# Side-chain swaps in a nanobody designed against a DUF4279 protein

The target was a DUF4279 domain-containing protein from Burkholderiaceae, possibly a single domain of a longer chain. The binder was a 117-residue nanobody, numbered sequentially rather than by an antibody scheme.

Target sequence: MTNHPLAYATFHVMGNAVVPMFWTEYFSLSPDTAIAKGEPFVTPSGRLAGPGRVGLWGSSSKRFIHSNDLTPHLRFLVQRLNLARVDLPQVVAEKEVKLRFFCYWNTRSGDRVTDIPQDIRTMMEALGGTIEIDEYRD

Starting nanobody: QVQLAESGGGLVQPGGSLRLSCSASGGSGGIFMMGWYRQAPGKQRELVASIFSFFGGDTNYADSVKGRFTISRDNVEKRVYLEMNNLKPEDTAVYYCNADLDDGDYWGQGTQVTVSS

Predicted starting complex, target first:
């Protein structure tokens, strides 16, 4: 069992207007994290927390991709969620949400450089979304 | 095995300030949430403040501390802080650091905060 990844990614739909069930149905995929603003939610450890101040629908690559580089994780999420679908920019605008890749990155002693593919950066920019690095060091 | 260590507690007069610090050591993977809880004698442990890594450091506070307490974090150094201002006798409690990860939640040993004249 692998307990010490150095990289993984989570795709987020976030904002005050997130209705997690809509995104579960839209992507046909149950999320790892589902927060509706103002409602209690379940943390990764299984603990009830909240209320949420901002809504979130999140789907992680962690359980599926075991690379210590970001590219395989990001490619997996793009394919799994079919993020190239043509209607996504309009749905994002209509639902008033923001998209994000939230990337766990352990740089160890500062000697690792993130490997985010340019085509994925371009896709996220076109969606008005972001790619954020959550950096940790050993 | 994540270990949490609190510091900064103590005795302070009403209206005073304290800064709690918590350091995390060990473990691997992203920390979903860090926070501070408190427990007064005869009461259940209650959330004081929490901070999420996902939301660019979005925070949540108990109503009783809003405007007086500020939580912050440093992920690179794996630390979380609680700045407590305008302290009141009802803030007297043992304060516990908490971190929530996908392999479990972790708690510090607690640090006593006493607000008394």
């Amino acid at each position: 069992m692998t307990n010490h990844p150095l990289a993984y990614a989570t795709f987020h739909v976030m904002g005050n207007a997130v209705v997690p069930m809509f995104w579960t149905e839209y992507f046909s995929l149950s999320p790892d994290t589902a927060i509706a603003k103002g409602e209690p939610f379940v943390t990764p450890s299984g603990r009830l927390a909240g209320p949420g101040r901002v809504g979130l629908w999140g789907s992680s690559s962690k359980r599926f991709i075991h690379s210590n580089d970001l590219t395989p994780h990001l490619r997996f999420l793009v394919q799994r969620l079919n993020l190239a679908r043509v209607d996504l920019p309009q749905v994002v605008a209509e639902k008033e949400v923001k998209l994000r890749f939230f990337c766990y990155w352990n740089t160890r002693s500062g000697d690792r450089v993130t490997d985010i593919p340019q085509d994925i950066r371009t896709m996220m920019e076109a969606l008005g979304g972001t790619i954020e690095i959550d950096e940790y060091r050993d | 095995q994540v270990q949490l260590a609190e510091s900064g507690g103590g005795l302070v007069q009403p209206g005073g300030s304290l800064r709690l610090s918590c350091s995390a050591s060990g473990g691997s993977g992203g920390i979903f949430m860090m926070g501070w809880y408190r427990q007064a004698p005869g009461k259940q442990r209650e959330l004081v403040a929490s901070i999420f890594s996902f939301f660019g450091g979005d925070t949540n506070y108990a109503d009783s501390v809003k405007g007086r307490f500020t939580i912050s974090r440093d992920n690179v150094e794996k630390r979380v802080y609680l700045e407590m201002n305008n302290l009141k006798p009802e803030d007297t409690a043992v304060y516990y650091c908490n971190a929530d990860l996908d392999d479990g939640d972790y708690w510090g040993q607690g640090t006593q905060v006493t607000v008394s004249s």

The site on the target combined strands bearing aromatic residues (Y8, F41, F102, Y104, Y136) and R47 with loops bearing P44, S45, R53 and K62. Nothing was assayed; all structures and effects on binding were model predictions. Each design applied swaps to the best nanobody so far, the incumbent, and was compared with it.

## G29Y + D102W

G29Y in CDR1 with D102W in CDR3 performed about like the starting nanobody in silico, which remained the incumbent. Y29 exchanged glycine's backbone hydrogen bond to the target's Y104 for one to Y8 and packed against P5. The binder's W102 gave up a salt bridge with target K62 but rested on P44, so gains may have offset losses.

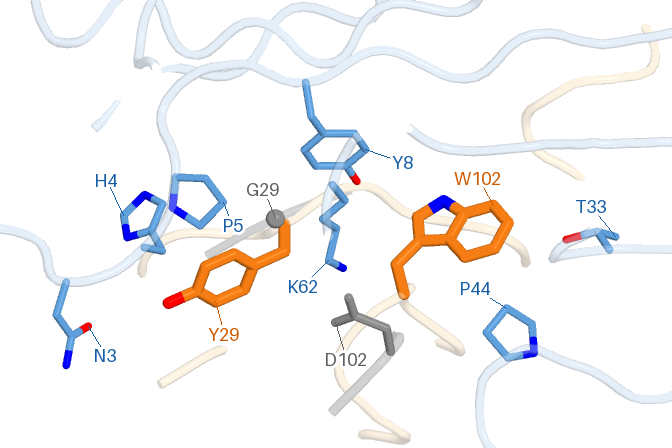
G29Y and D102W near target P5, Y8, P44 and K62, with old side chains gray, new ones orange and target residues blue. Each close-up shows one of several predicted models, with close polar atoms joined by dashes; only those that persist from model to model count as bonds in the text.

## D58T + N98L

Pairing D58T in CDR2 with N98L in CDR3 left predicted stability essentially unchanged, and neither was kept. T58 lost the salt bridge to the target's R53 and L98 the hydrogen bond to its R47. Both still packed against those arginines, whose long aliphatic stems can accommodate uncharged partners.

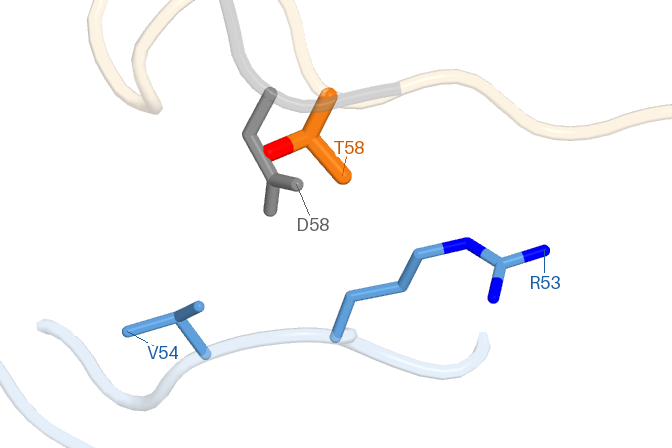
D58T beside target R53 and V54.

## S28T

The CDR1 swap S28T outperformed the incumbent in silico and replaced it. Serine had hydrogen-bonded to the target's N3 backbone and packed on H4, whereas threonine made no persistent contact. Framework V76 gained a backbone hydrogen bond with target R137, but the contacts did not clearly explain the improvement.

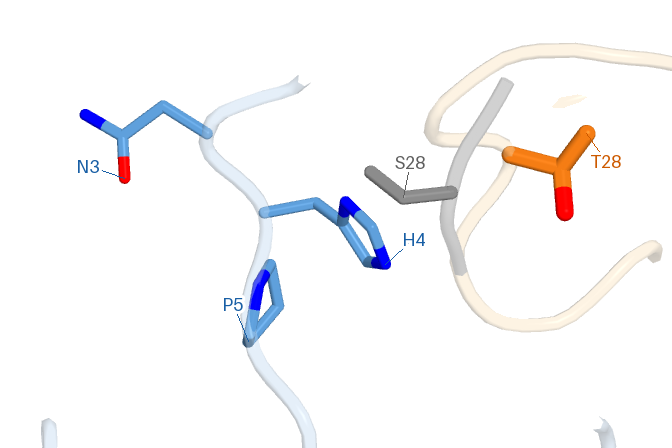
S28T beside target N3, H4 and P5.

## D58Y

D58Y was predicted neither to stabilize nor to destabilize the complex appreciably and was set aside. Tyrosine retained packing on the target's R53 without aspartate's salt bridge, again suggesting that this charge pair was dispensable.

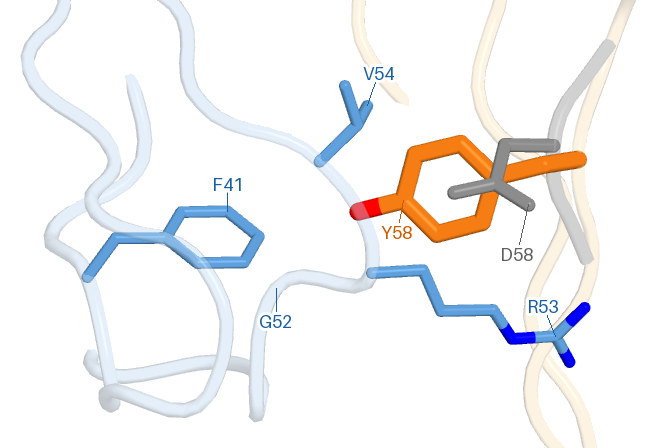
D58Y near target F41, R53 and V54.

## I31V + F52R + N98S

The combination of I31V, F52R and N98S underperformed in silico and was dropped. V31 preserved isoleucine's contacts with the target's Y136. In CDR2, however, R52 only grazed target F41, where phenylalanine had packed, and S98 lost the hydrogen bond to target R47. Replacing an aromatic partner with a charge plausibly hurt, although no swap was isolated.

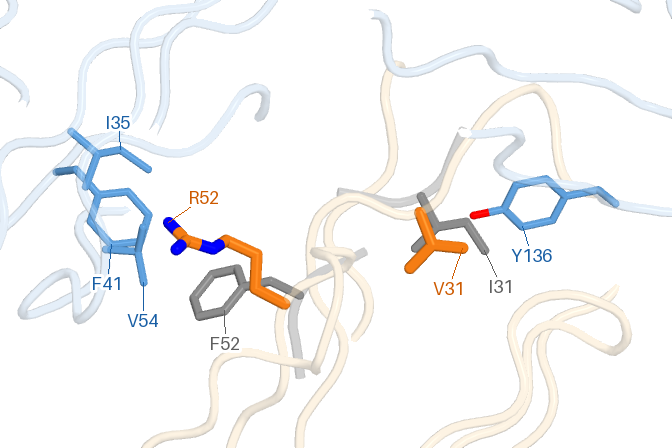
F52R and I31V near target I35, F41, V54 and Y136.

## F52Y + D58Y

Together, F52Y and D58Y roughly matched the incumbent in silico without displacing it. Y52 packed on the target's F41 as phenylalanine had, and Y58 again lay against target R53 without a salt bridge. Keeping a ring at binder position 52 apparently preserved the fit.

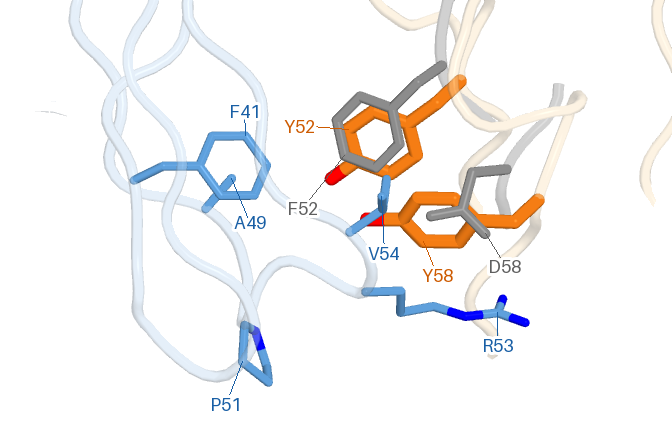
D58Y and F52Y near target F41, P51 and R53.

## G29W + F32Y + S53I

G29W, F32Y and S53I were jointly predicted to destabilize the complex and were discarded. W29 packed widely, on the target's H4, P5, Y8, K62 and Y104, where glycine had hardly reached. Yet Y32 kept only P44 of its target partners F41, T43 and P44, and I53 lost serine's packing on target F102. The binder's I31 also let go of target Y136, suggesting that added bulk displaced CDR1.

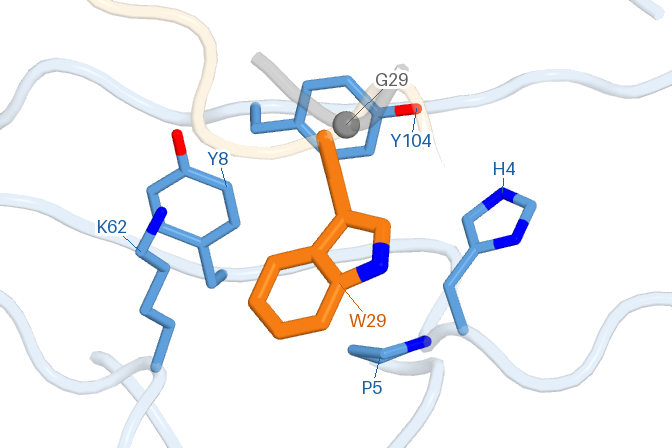
G29W near target H4, P5, Y8, K62 and Y104.

## I31L + S53L + D58N

The design carrying I31L, S53L and D58N underperformed the incumbent in silico and was not retained. L31 lost both the backbone hydrogen bond and the packing with the target's Y136, and L53 lost contact with its F102. N58 still lay against target R53. Since other uncharged residues had been tolerated at binder position 58, the leucines were the likelier cause.

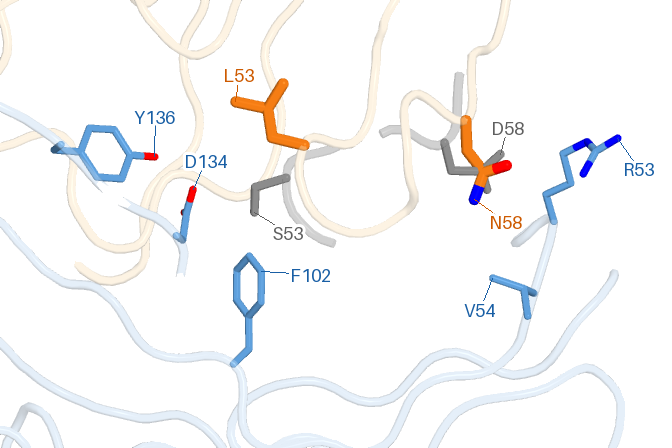
D58N and S53L near target R53, F102 and Y136.

## G30A + S53G + D100G

Combining G30A, S53G and D100G was predicted to destabilize the complex, so the incumbent stood. A30 traded a backbone hydrogen bond to the target's Y8 for packing on Y8 and Y104, while G53 scarcely reached target F102. In CDR3, G100 abandoned aspartate's hydrogen bonds to target T43 and S45 and its salt bridge with R47. That was the broadest loss, though its cost was not separated.

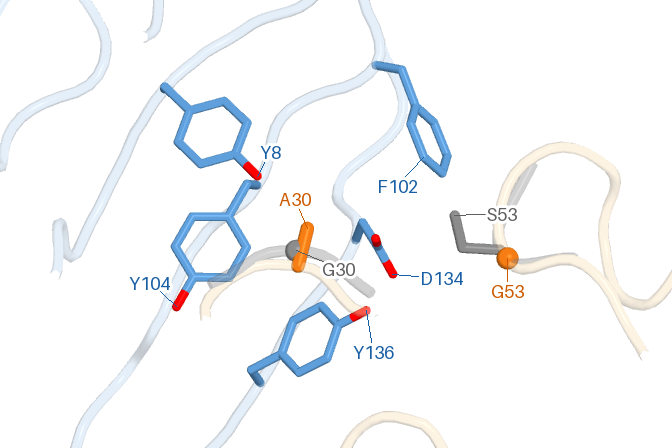
G30A and S53G near target Y8, F102 and Y104.

## F52Y + F55G + T59Y

Three CDR2 swaps, F52Y, F55G and T59Y, together outperformed the incumbent in silico and were carried forward. Y52 stayed on the target's F41, and Y59 replaced a backbone hydrogen bond to target R53 with side-chain bonding and packing. G55 surrendered phenylalanine's packing on target M14, V54 and L56, while framework N60 gained contacts with target G50 and P51. Glycine may have let the loop settle differently, but credit belonged to the set.

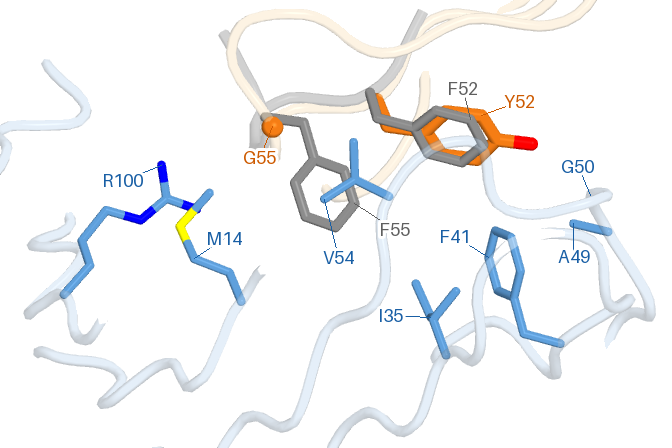
F55G and F52Y near target M14, F41, V54 and R100.

## D105L

With D105L in CDR3, predicted stability stayed about level, and the incumbent was unchanged. Leucine forfeited the salt bridge to the target's R47 but packed on S45 and R47. A nonpolar contact seemed an adequate substitute, perhaps because the binder's D100 also paired with that arginine.

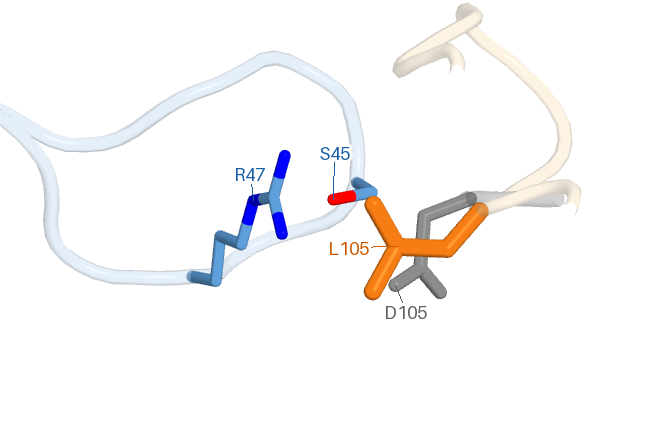
D105L beside target S45 and R47.

## G29F + S53G

G29F with S53G underperformed in silico, and the pair was dropped. Like their predecessors, F29 only brushed the target's Y8 and Y104, and G53 its F102. Elsewhere, binder I31 lost its hold on target Y136, and binder Y59 its hydrogen bond to target R53. As with W29, a ring at position 29 may have disturbed CDR1, although the design containing Y29 had been neutral.

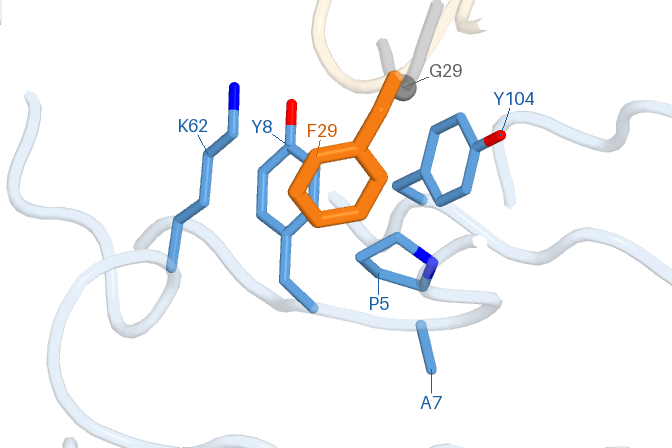
G29F near target P5, Y8 and Y104.

## Y59A

Y59A performed on a par with the incumbent in silico and was not adopted. Alanine gave up tyrosine's hydrogen bond and nearly all its packing with the target's R53. This suggested that the Y59 side chain contributed little to the earlier CDR2 gain.

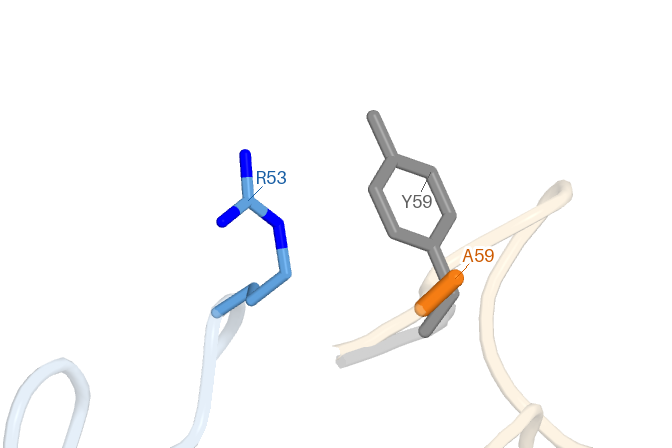
Y59A beside target R53.

## D100P

On its own, D100P was predicted to destabilize the complex and was rejected. Proline still packed on the target's T43 but lost the hydrogen bonds to T43 and S45 and the salt bridge with R47. Both proline and glycine had removed this network, which pointed to a need for the carboxylate, though each also alters backbone flexibility.

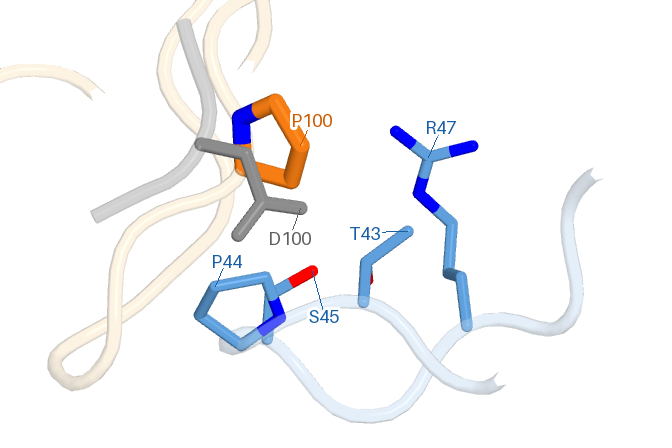
D100P beside target T43, P44, S45 and R47.

## D105N

D105N made no clear difference in silico, so aspartate stayed. Asparagine replaced the salt bridge to the target's R47 with a hydrogen bond and kept the packing. As with leucine, charge appeared optional at this position.

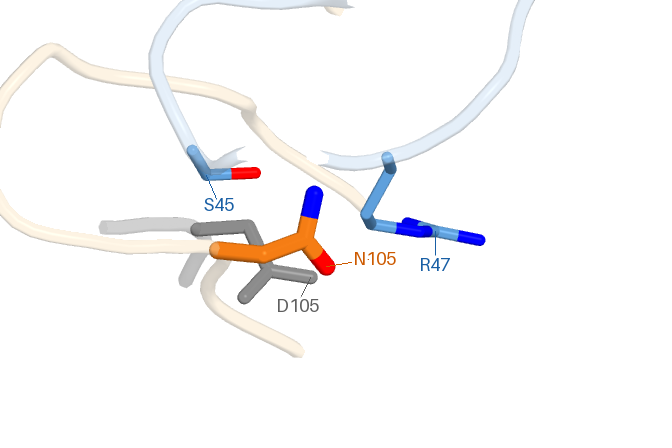
D105N beside target S45 and R47.

## D102M + G104A

The CDR3 pair D102M and G104A underperformed by a wide margin in silico and was discarded. Previously, binder D102 had formed a salt bridge with the target's K62, and binder G104 had just skimmed S45. The new design could not be placed reliably on the target, so contacts offered no explanation. Because the design containing W102 had tolerated losing that bridge, a need for glycine at 104 was possible but unproven.

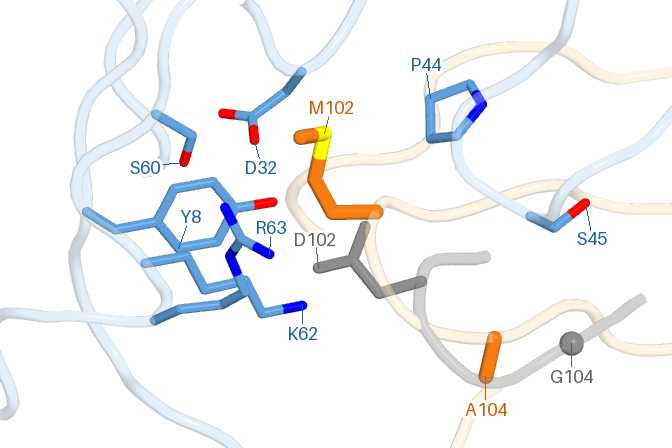
D102M and G104A with target P44, S45 and K62.

## S53G + D58Y

S53G plus D58Y was predicted to stabilize the complex and became the incumbent. G53, like serine, made little contact. Y58 exchanged aspartate's salt bridge and hydrogen bond with the target's R53 for packing across M14, R53 and V54, and binder Y52 gained a hydrogen bond to that arginine's backbone. D58Y had been neutral while binder F55 covered target M14 and V54, so its ring may now have filled the vacated space. A contribution from S53G could not be excluded.

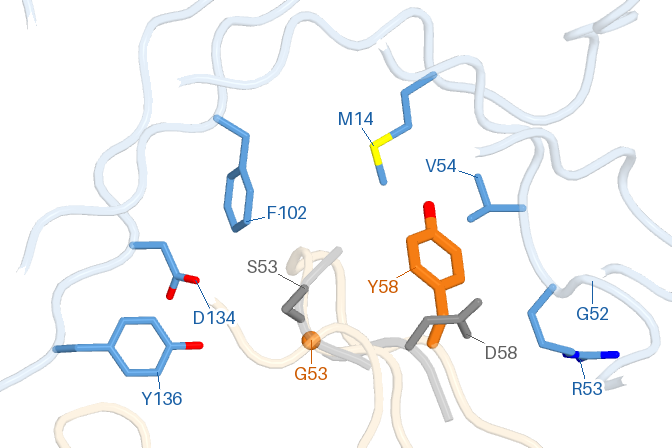
D58Y and S53G near target M14, R53, V54 and F102.

## F54Y + N98R + D105S

F54Y, N98R and D105S together were predicted to destabilize the complex severely and were not kept. In CDR2, Y54 retained the target's F102 and R100 and reached H12, but lost phenylalanine's packing on M14, I35, V54 and L56. R98 replaced a hydrogen bond to target R47 with a nearby positive charge, and S105 lost its salt bridge there. A hydroxyl in a hydrophobic patch and charge repulsion were both plausible causes.

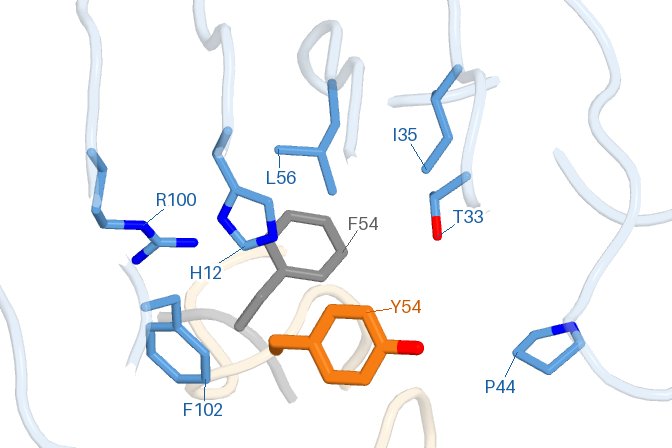
F54Y near target H12, I35, L56, R100 and F102.

## The resulting nanobody and its site

The best design carried S28T, F52Y, S53G, F55G, D58Y and T59Y. It far outperformed the starting nanobody in silico, with a confidently predicted interface.

Final nanobody: QVQLAESGGGLVQPGGSLRLSCSASGGTGGIFMMGWYRQAPGKQRELVASIYGFGGGYYNYADSVKGRFTISRDNVEKRVYLEMNNLKPEDTAVYYCNADLDDGDYWGQGTQVTVSS

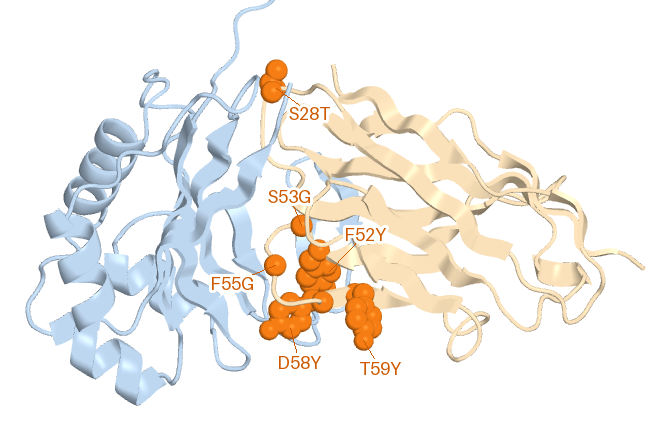
The final complex, with the target pale blue, the binder pale orange and side chains differing from the start as orange spheres.

The predictions favored aromatic cover for the target's nonpolar surface: binder F32 and Y52 on F41, binder F54 on the patch spanning M14, I35, V54, L56 and F102, and binder Y58 across M14, R53 and V54 in the presence of glycines at 53 and 55. They also favored preserving binder I31 against target Y136, and aspartate at binder position 100 facing target T43, S45 and R47, the position best supported by a single swap. Threonine was preferred to serine at 28 for unclear reasons.

Charge seemed dispensable at binder positions 58 and 105, as did a large side chain at 59. The predictions argued against proline at 100 and, on evidence from combined swaps only, against glycine there, arginine at 52 or 98, bulky aliphatic residues at 53, tyrosine at 54, D102M with G104A, and changes that pulled binder I31 away from target Y136.